Scientist: The site has an arginine on a helix, with both antibody chains gathered around it. It belongs to a DUF3107 domain-containing protein from Actinomycetes, with this sequence: MEVKIGIADSNRELVFKTGMSPEDVRSRVETALTADSKAVLELEDEKGRSFLVSTDKVAYVEIGETVRRPVGFLS

The starting antibody Fv is: VH: DVQLQQSGAELVRPGASVKLSCKASGYNFTKRFIHWVKQTPVHGLEWIGAIVARAILEAYSQKFKGKATKTADKSSSTAYMELRSLTSEDSAVYYCTIFNNKDTKFDYWGQGTLVTVSS VL: DIVMTQSPKSMSMSVGERVTLSCKASENVNNYLSWYQQKPEQSPKLLIYGASNRYTGVPDRFTGSGSATDFTLTLSSVQAEDLADYYCGQAYPYPYTFGAGTKLELK

The predicted pose of the binder on its target:
Amino acid sequence: MEVKIGIADSNRELVFKTGMSPEDVRSRVETALTADSKAVLELEDEKGRSFLVSTDKVAYVEIGETVRRPVGFLS
Amino acid sequence: DVQLQQSGAELVRPGASVKLSCKASGYNFTKRFIHWVKQTPVHGLEWIGAIVARAILEAYSQKFKGKATKTADKSSSTAYMELRSLTSEDSAVYYCTIFNNKDTKFDYWGQGTLVTVSS
Amino acid sequence: DIVMTQSPKSMSMSVGERVTLSCKASENVNNYLSWYQQKPEQSPKLLIYGASNRYTGVPDRFTGSGSATDFTLTLSSVQAEDLADYYCGQAYPYPYTFGAGTKLELK
């Protein structure tokens, strides 16, 4: 699953693949971005490395599938 | 209690833009994402993305990227979605709805805004 | 994207009959499956969340079941006010996706 985080007031993007489950990603995104005060969005890549972004610097989060399943495996 | 009041129906020309609004009340506006869903007879219900404060949440897939720009105004508790470069494919009812992450459900829906793009 | 397939596309029923609606996911969505009711010119209304939990105010005749990829909505005894379109929707991975709906109409 690929994650892209756009940084506010910048052309910068953080792009990485995560091994986190969809429910864990959703929980972290929702908790951080709905906090009453400035918080940190923390997500992990496939190697367990942490990416931390202050929530006031998050312009957008894009999440989804980046790898197509192999063609030719049927039934 | 929780209510989402959407802006009125729009009749627009191809190539123009339209800005839809969704005014929220009955909860803390910054505590829950407002999501946008498109409905057409052909494609049914399609999730567009969400916003809370200024942070946007979208799918990595590019279907609505560049088409739909989402903004919000905390002081008026209003979310906006601007649709640009309109075509007949954009004619639809657009809903705003609130997502509850704890139970993973869309429990409150606006009344919908009909957008008609006249060719 | 996860494809949600609903069947049948439509059915005609008499009041009091038992109805079973099917929703199948192309991939595992665990229990992150909801059912919505939509009457003409109205917004969707939540009926079932987490595959089997009735939302507040939903009558006991509505029952959700299933997990992973195969889900059902059962109405034990259809009432006139139940004539509507019914949608399933998954909220496991992004993007969230919905079925094309089942139309329940009076015979």
């Amino acid at each position: 699953m690929e994650v892209k985080i756009g940084i506010a007031d910048s052309n910068r993007e953080l792009v990485f693949k995560t091994g986190m489950s969809p429910e864990d990603v959703r929980s972290r995104v929702e908790t951080a971005l709905t906090a009453d005060s400035k918080a940190v969005l923390e997500l992990e890549d496939e190697k367990g490395r942490s990416f931390l972004v202050s929530t006031d610097k998050v312009a957008y989060v894009e999440i989804g599938e980046t790898v197509r399943r192999p063609v030719g495996f049927l039934s | 209690d929780v209510q989402l009041q959407q802006s009125g129906a729009e009749l627009v020309r191809p190539g123009a833009s339209v800005k839809l609004s969704c005014k929220a009340s009955g909860y803390n506006f910054t505590k829950r994402f407002i999501h946008w869903v498109k409905q057409t007879p052909v494609h049914g219900l399609e999730w567009i993305g969400a916003i809370v404060a200024r942070a946007i949440l979208e799918a990595y897939s590019q279907k609505f990227k560049g088409k739909a720009t989402k903004t919000a105004d905390k002081s008026s508790s209003t979310a906006y979605m601007e649709l640009r470069s309109l075509t007949s494919e954009d004619s639809a009812v657009y809903y705003c709805t609130i997502f509850n992450n704890k139970d993973t459900k869309f429990d409150y829906w606006g009344q919908g805004t009909l957008v008609t793009v006249s060719s | 994207d996860i494809v949600m397939t609903q069947s049948p596309k439509s059915m005609s029923m008499s009041v009091g009959e038992r109805v079973t609606l099917s929703c199948k996911a192309s991939e595992n969505v665990n229990n992150y499956l909801s059912w919505y009711q939509q009457k003409p010119e109205q917004s969707p209304k939540l009926l079932i969340y987490g595959a089997s939990n009735r939302y507040t105010g939903v009558p006991d005749r509505f029952t959700g079941s299933g997990s992973a990829t195969d889900f059902t909505l059962t109405l034990s005894s259809v009432q006139a006010e139940d004539l509507a379109d019914y949608y399933c929707g998954q909220a496991y991975p992004y993007p969230y996706t919905f079925g094309a709906g089942t139309k329940l109409e009076l015979k």

How should I read the predictions?

Colleague: All the structures and binding effects are computed; none is measured. H: and L: mark the heavy and light chains, numbered sequentially, and unprefixed residues are the target's. Your arginine is Arg26. Each round is compared with the parent, the best design so far.

Scientist: Is binding enhanced by proline in place of H:Ile56 together with alanine in place of H:Lys105?

Colleague: No, it is predicted to be greatly diminished, with no reliable docking. H:Ile56, in CDR-H2, packs against Tyr60 and forms backbone hydrogen bonds with Ala59 and Val61, pairing like a strand. H:Lys105 has no lasting contact. Proline lacks an amide hydrogen and probably spoils the pairing, though neither replacement is tested alone.

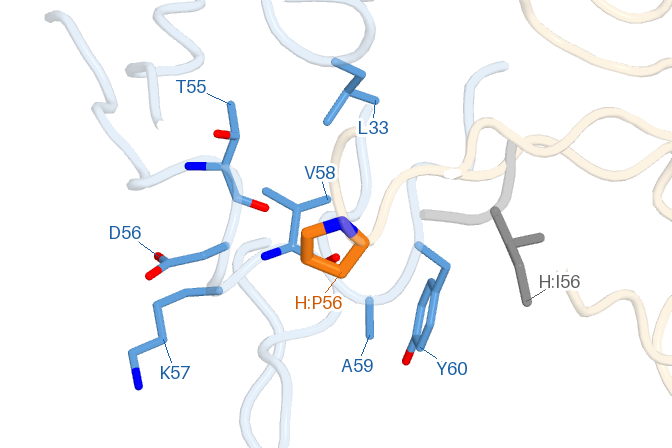
Proline in place of H:Ile56, overlaid on the parent's pose near Val58, Ala59 and Tyr60, with the old side chain gray, the new orange and the target blue. These views use one predicted model apiece and draw its polar contacts as dashes; the text counts only contacts that most of the models share.

Scientist: Suppose someone swaps in aspartate for H:Asn100 and leucine for L:Ala91. Is that an upgrade?

Colleague: Yes, a predicted upgrade, and this becomes the parent. H:100 stays off the target, L:91 keeps its backbone hydrogen bond to Arg26, and H:Asn101 loses its own bond to that arginine. The contacts don't explain the gain, and neither replacement can take sole credit.

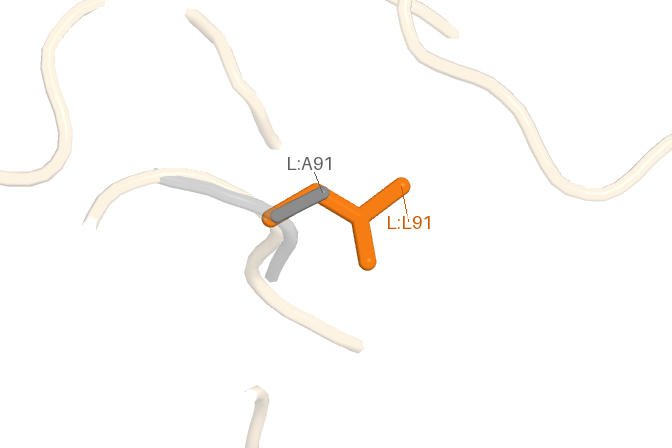
Leucine in place of L:Ala91, with no target residue near enough to draw.

Scientist: Would you keep or drop leucine in place of H:Val52 with glycine in place of H:Ala55?

Colleague: Drop them; predicted binding suffers badly. Both original CDR-H2 residues rest against Leu33, and the variant finds no convincing pose. Extra bulk at one position or lost packing at the other could be responsible.

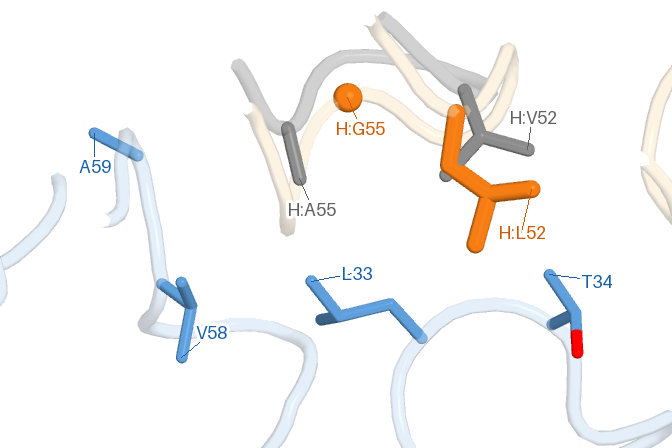
Leucine in place of H:Val52 and glycine in place of H:Ala55, overlaid on the parent's pose near Leu33 and Thr34.

Scientist: Predict the outcome of glycine in place of H:Ala55 alone.

Colleague: Complex formation is predicted to be strongly disfavoured, again without a dependable pose. Glycine removes the methyl touching Leu33 and may loosen the loop. It suffices for a large loss, so the leucine's effect remains unknown.

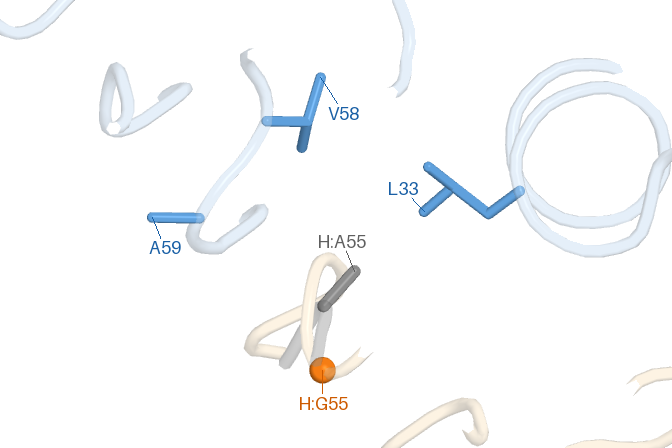
Glycine in place of H:Ala55, overlaid on the parent's pose near Leu33, Val58 and Ala59.

Scientist: Does proline in place of H:Leu57 enhance binding?

Colleague: No, modelled binding is sharply diminished, and the docking becomes uncertain. The leucine lies against Val61 and Ile63, between two residues that pair with the target's backbone. Proline probably both reduces that hydrophobic contact and distorts the strand.

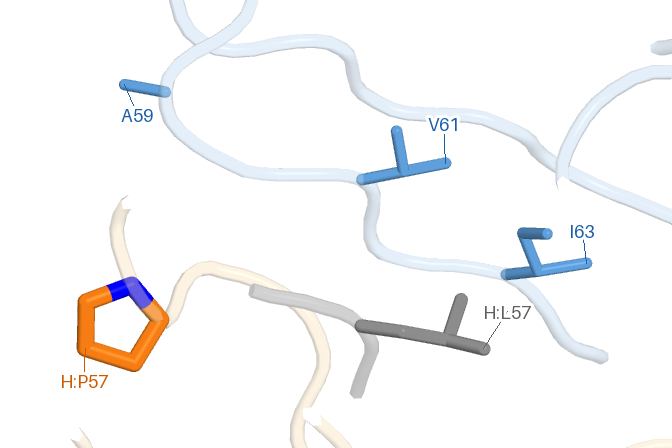
Proline in place of H:Leu57, overlaid on the parent's pose near Ala59, Val61 and Ile63.

Scientist: Would leucine in place of H:Phe99 be an upgrade?

Colleague: No, a predicted downgrade. This CDR-H3 ring packs against Arg26 and Glu30, whereas leucine only grazes them. H:Thr104 picks up contact with Arg26, apparently without compensating. A broad aromatic face seems to suit these long, charged side chains.

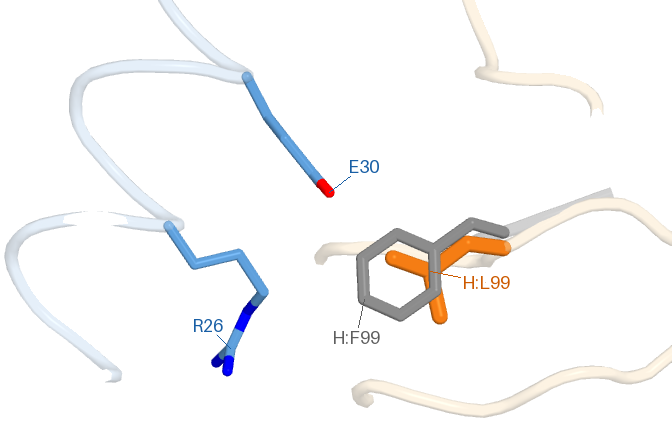
Leucine in place of H:Phe99, beside Arg26 and Glu30.

Scientist: Keep or drop phenylalanine in place of L:Leu91?

Colleague: Drop it; computed binding suffers. The backbone bond from this CDR-L3 position to Arg26 survives, and H:Asn101 regains its bond there, but H:Phe99 loses contact with Glu30. The larger ring may be shifting its neighbours.

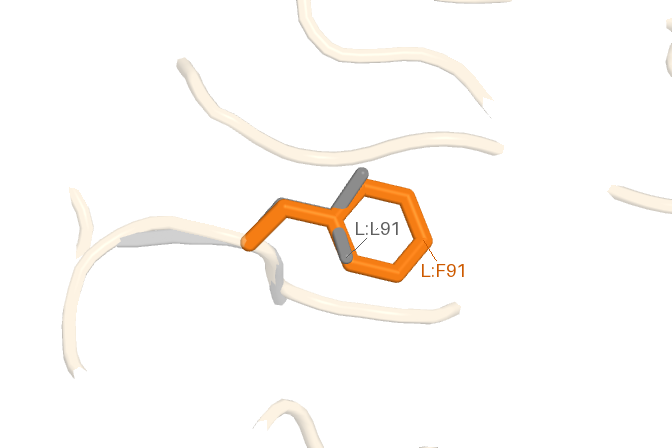
Phenylalanine in place of L:Leu91, with no target residue within drawing range.

Scientist: What do isoleucine in place of H:Ala59 and leucine in place of L:Tyr94 do to complex formation?

Colleague: It is predicted to be heavily disfavoured, with no trustworthy pose. H:Ala59 only brushes Ile63, while L:Tyr94 spans Arg26 on the helix and Ile63 on the strand. Losing that bridge could matter, as could crowding from the isoleucine; the pair leaves it unresolved.

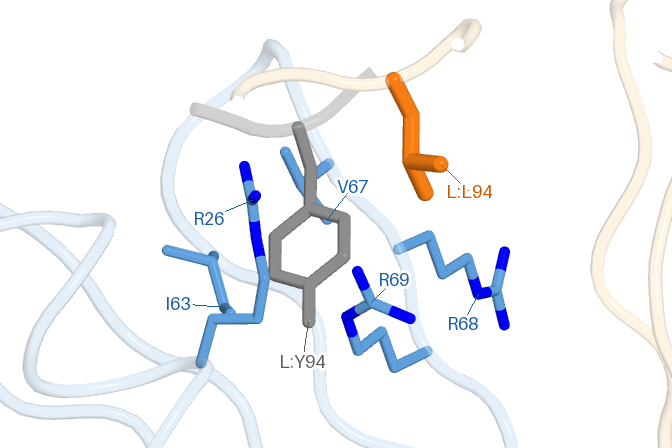
Leucine in place of L:Tyr94, near Arg26 and Ile63.

Scientist: Is binding enhanced by leucine in place of H:Phe33?

Colleague: No, it is expected to be much diminished, and no clear docking emerges. This CDR-H1 ring covers Glu30, Leu33 and Thr34 along the helix. Leucine is hydrophobic too, but presumably the wrong shape for that patch.

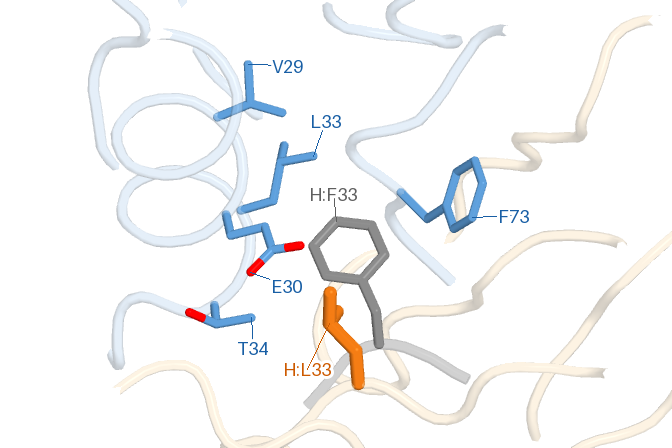
Leucine in place of H:Phe33, near Glu30, Leu33 and Thr34.

Scientist: Suppose threonine goes in place of L:Tyr92. An upgrade?

Colleague: No, the model gives a downgrade. Tyrosine packs against Pro22 at the start of the helix, while threonine touches Glu23 instead. Aromatic rings stack well on proline, and a short polar side chain probably cannot substitute.

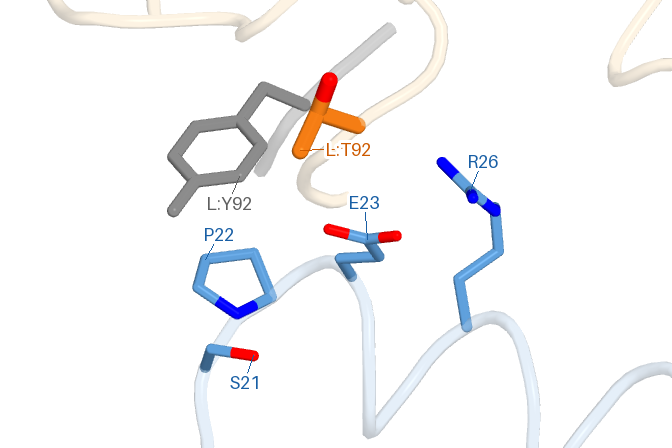
Threonine in place of L:Tyr92, near Pro22, Glu23 and Arg26.

Scientist: Would you keep tyrosine in place of H:Arg32?

Colleague: Drop it; predicted binding suffers. Either side chain hardly reaches Thr34, so contacts offer no explanation. Losing a positive charge near an acidic surface is one possibility.

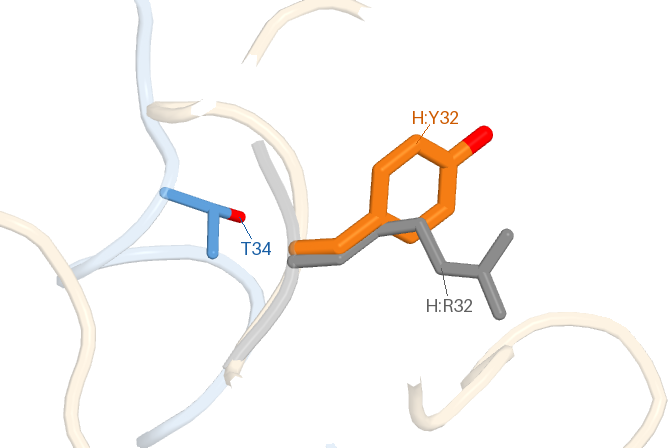
Tyrosine in place of H:Arg32, near the target's Thr34.

Scientist: Predict the outcome of lysine in place of L:Tyr32 with tryptophan in place of L:Tyr92.

Colleague: Complex formation is predicted to be disfavoured. L:Tyr32, in CDR-L1, packs against Glu23 and hydrogen-bonds to it. Lysine makes a salt bridge there but brings positive charge close to Arg26. Tryptophan keeps the Pro22 contact and adds Glu23. Repulsion may outweigh these gains, although the tryptophan could also be responsible.

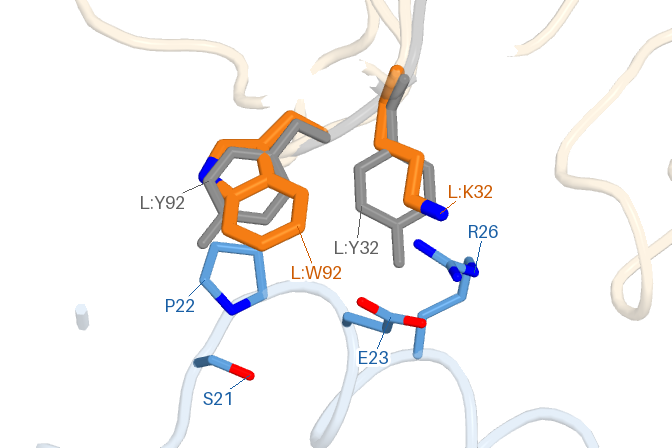
Lysine in place of L:Tyr32 and tryptophan in place of L:Tyr92, near Pro22, Glu23 and Arg26.

Scientist: Does threonine in place of H:Phe99 enhance binding?

Colleague: No, computed binding is severely diminished, with no settled pose. Threonine is smaller and more polar than leucine and fares worse, which fits a need for broad packing over Arg26 and Glu30.

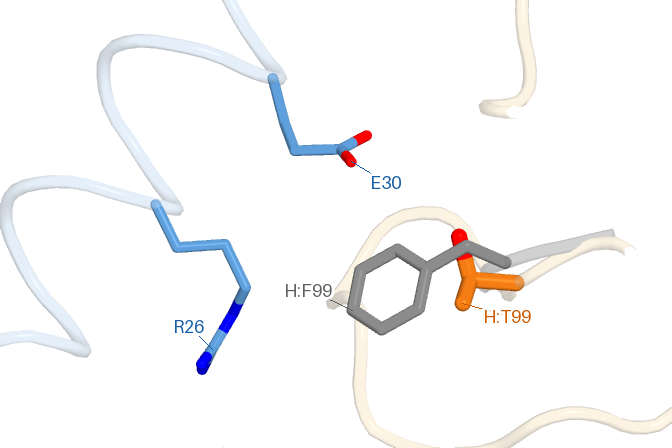
Threonine in place of H:Phe99, overlaid on the parent's pose beside Arg26 and Glu30.

Scientist: Would threonine in place of H:Ile34 be an upgrade?

Colleague: Yes, a predicted upgrade, and it joins the parent. Neither side chain makes lasting contact with the target, so any explanation is indirect. It may adjust how CDR-H1 presents the neighbouring H:Phe33.

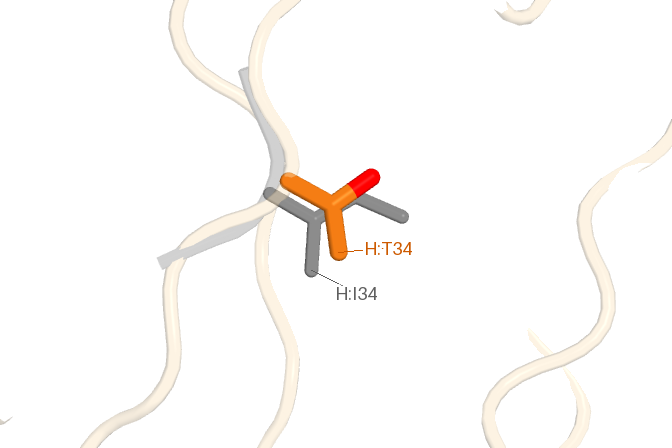
Threonine in place of H:Ile34, with no target residue close enough to show.

Scientist: Keep or drop tryptophan in place of H:Phe33?

Colleague: Drop it; modelled binding suffers greatly, and the pose is no longer credible. The patch of Glu30, Leu33 and Thr34 tolerates neither this larger ring nor the smaller leucine, suggesting a close fit to phenylalanine.

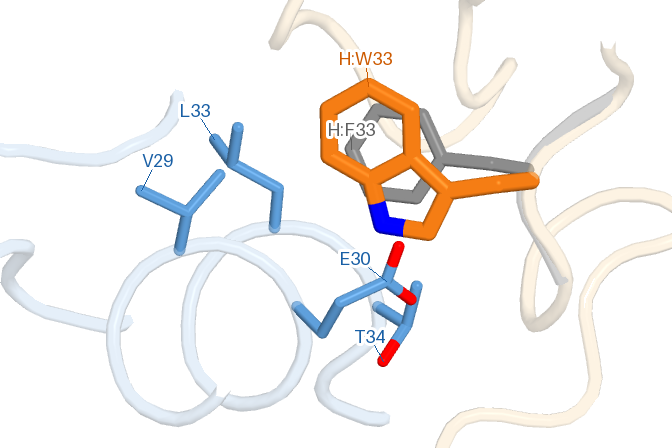
Tryptophan in place of H:Phe33, overlaid on the parent's pose near Glu30, Leu33 and Thr34.

Scientist: Which design is best overall?

Colleague: The one carrying H:Thr34, H:Asp100 and L:Leu91. It is predicted to bind far better than the start, with moderate confidence in the interface. Its sequence is: VH: DVQLQQSGAELVRPGASVKLSCKASGYNFTKRFTHWVKQTPVHGLEWIGAIVARAILEAYSQKFKGKATKTADKSSSTAYMELRSLTSEDSAVYYCTIFDNKDTKFDYWGQGTLVTVSS VL: DIVMTQSPKSMSMSVGERVTLSCKASENVNNYLSWYQQKPEQSPKLLIYGASNRYTGVPDRFTGSGSATDFTLTLSSVQAEDLADYYCGQLYPYPYTFGAGTKLELK

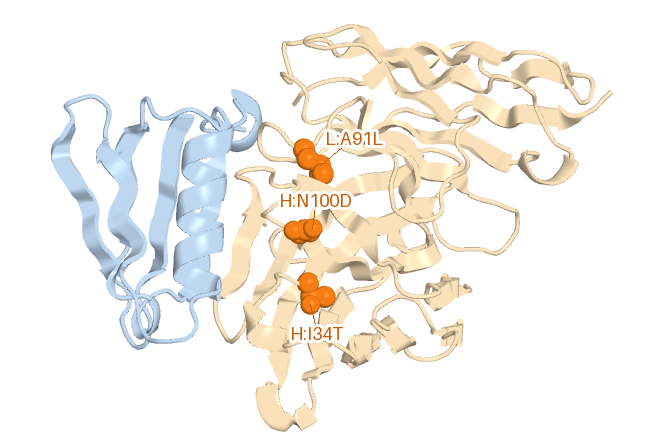
The whole final complex, with the target pale blue, the binder pale orange and the changed side chains as orange spheres.

Scientist: So what does this target want from a binder?

Colleague: The predictions favour a grip on both helix and strand. Along the helix, that means phenylalanine at H:33 and H:99, alanine at H:55 against Leu33, and tyrosine at L:92 against Pro22. The best design also keeps L:Tyr32 on Glu23 and L:Tyr94 between Arg26 and Ile63, though those are only replaced in pairs.

Along the strand, it pairs backbones through H:Ile56, H:Glu58 and H:Tyr60, with hydrophobic H:Leu57 against Val61. H:Lys31 and H:Lys65 add salt bridges to Asp36 and Glu62.

The predictions argue against proline in the pairing segment, glycine at H:55, resizing H:Phe33, shrinking H:Phe99 or L:Tyr92, phenylalanine at L:91, tyrosine at H:32, and possibly positive charge beside Arg26. They favour preserving the contacting side chains and varying nearby ones that stay off the target.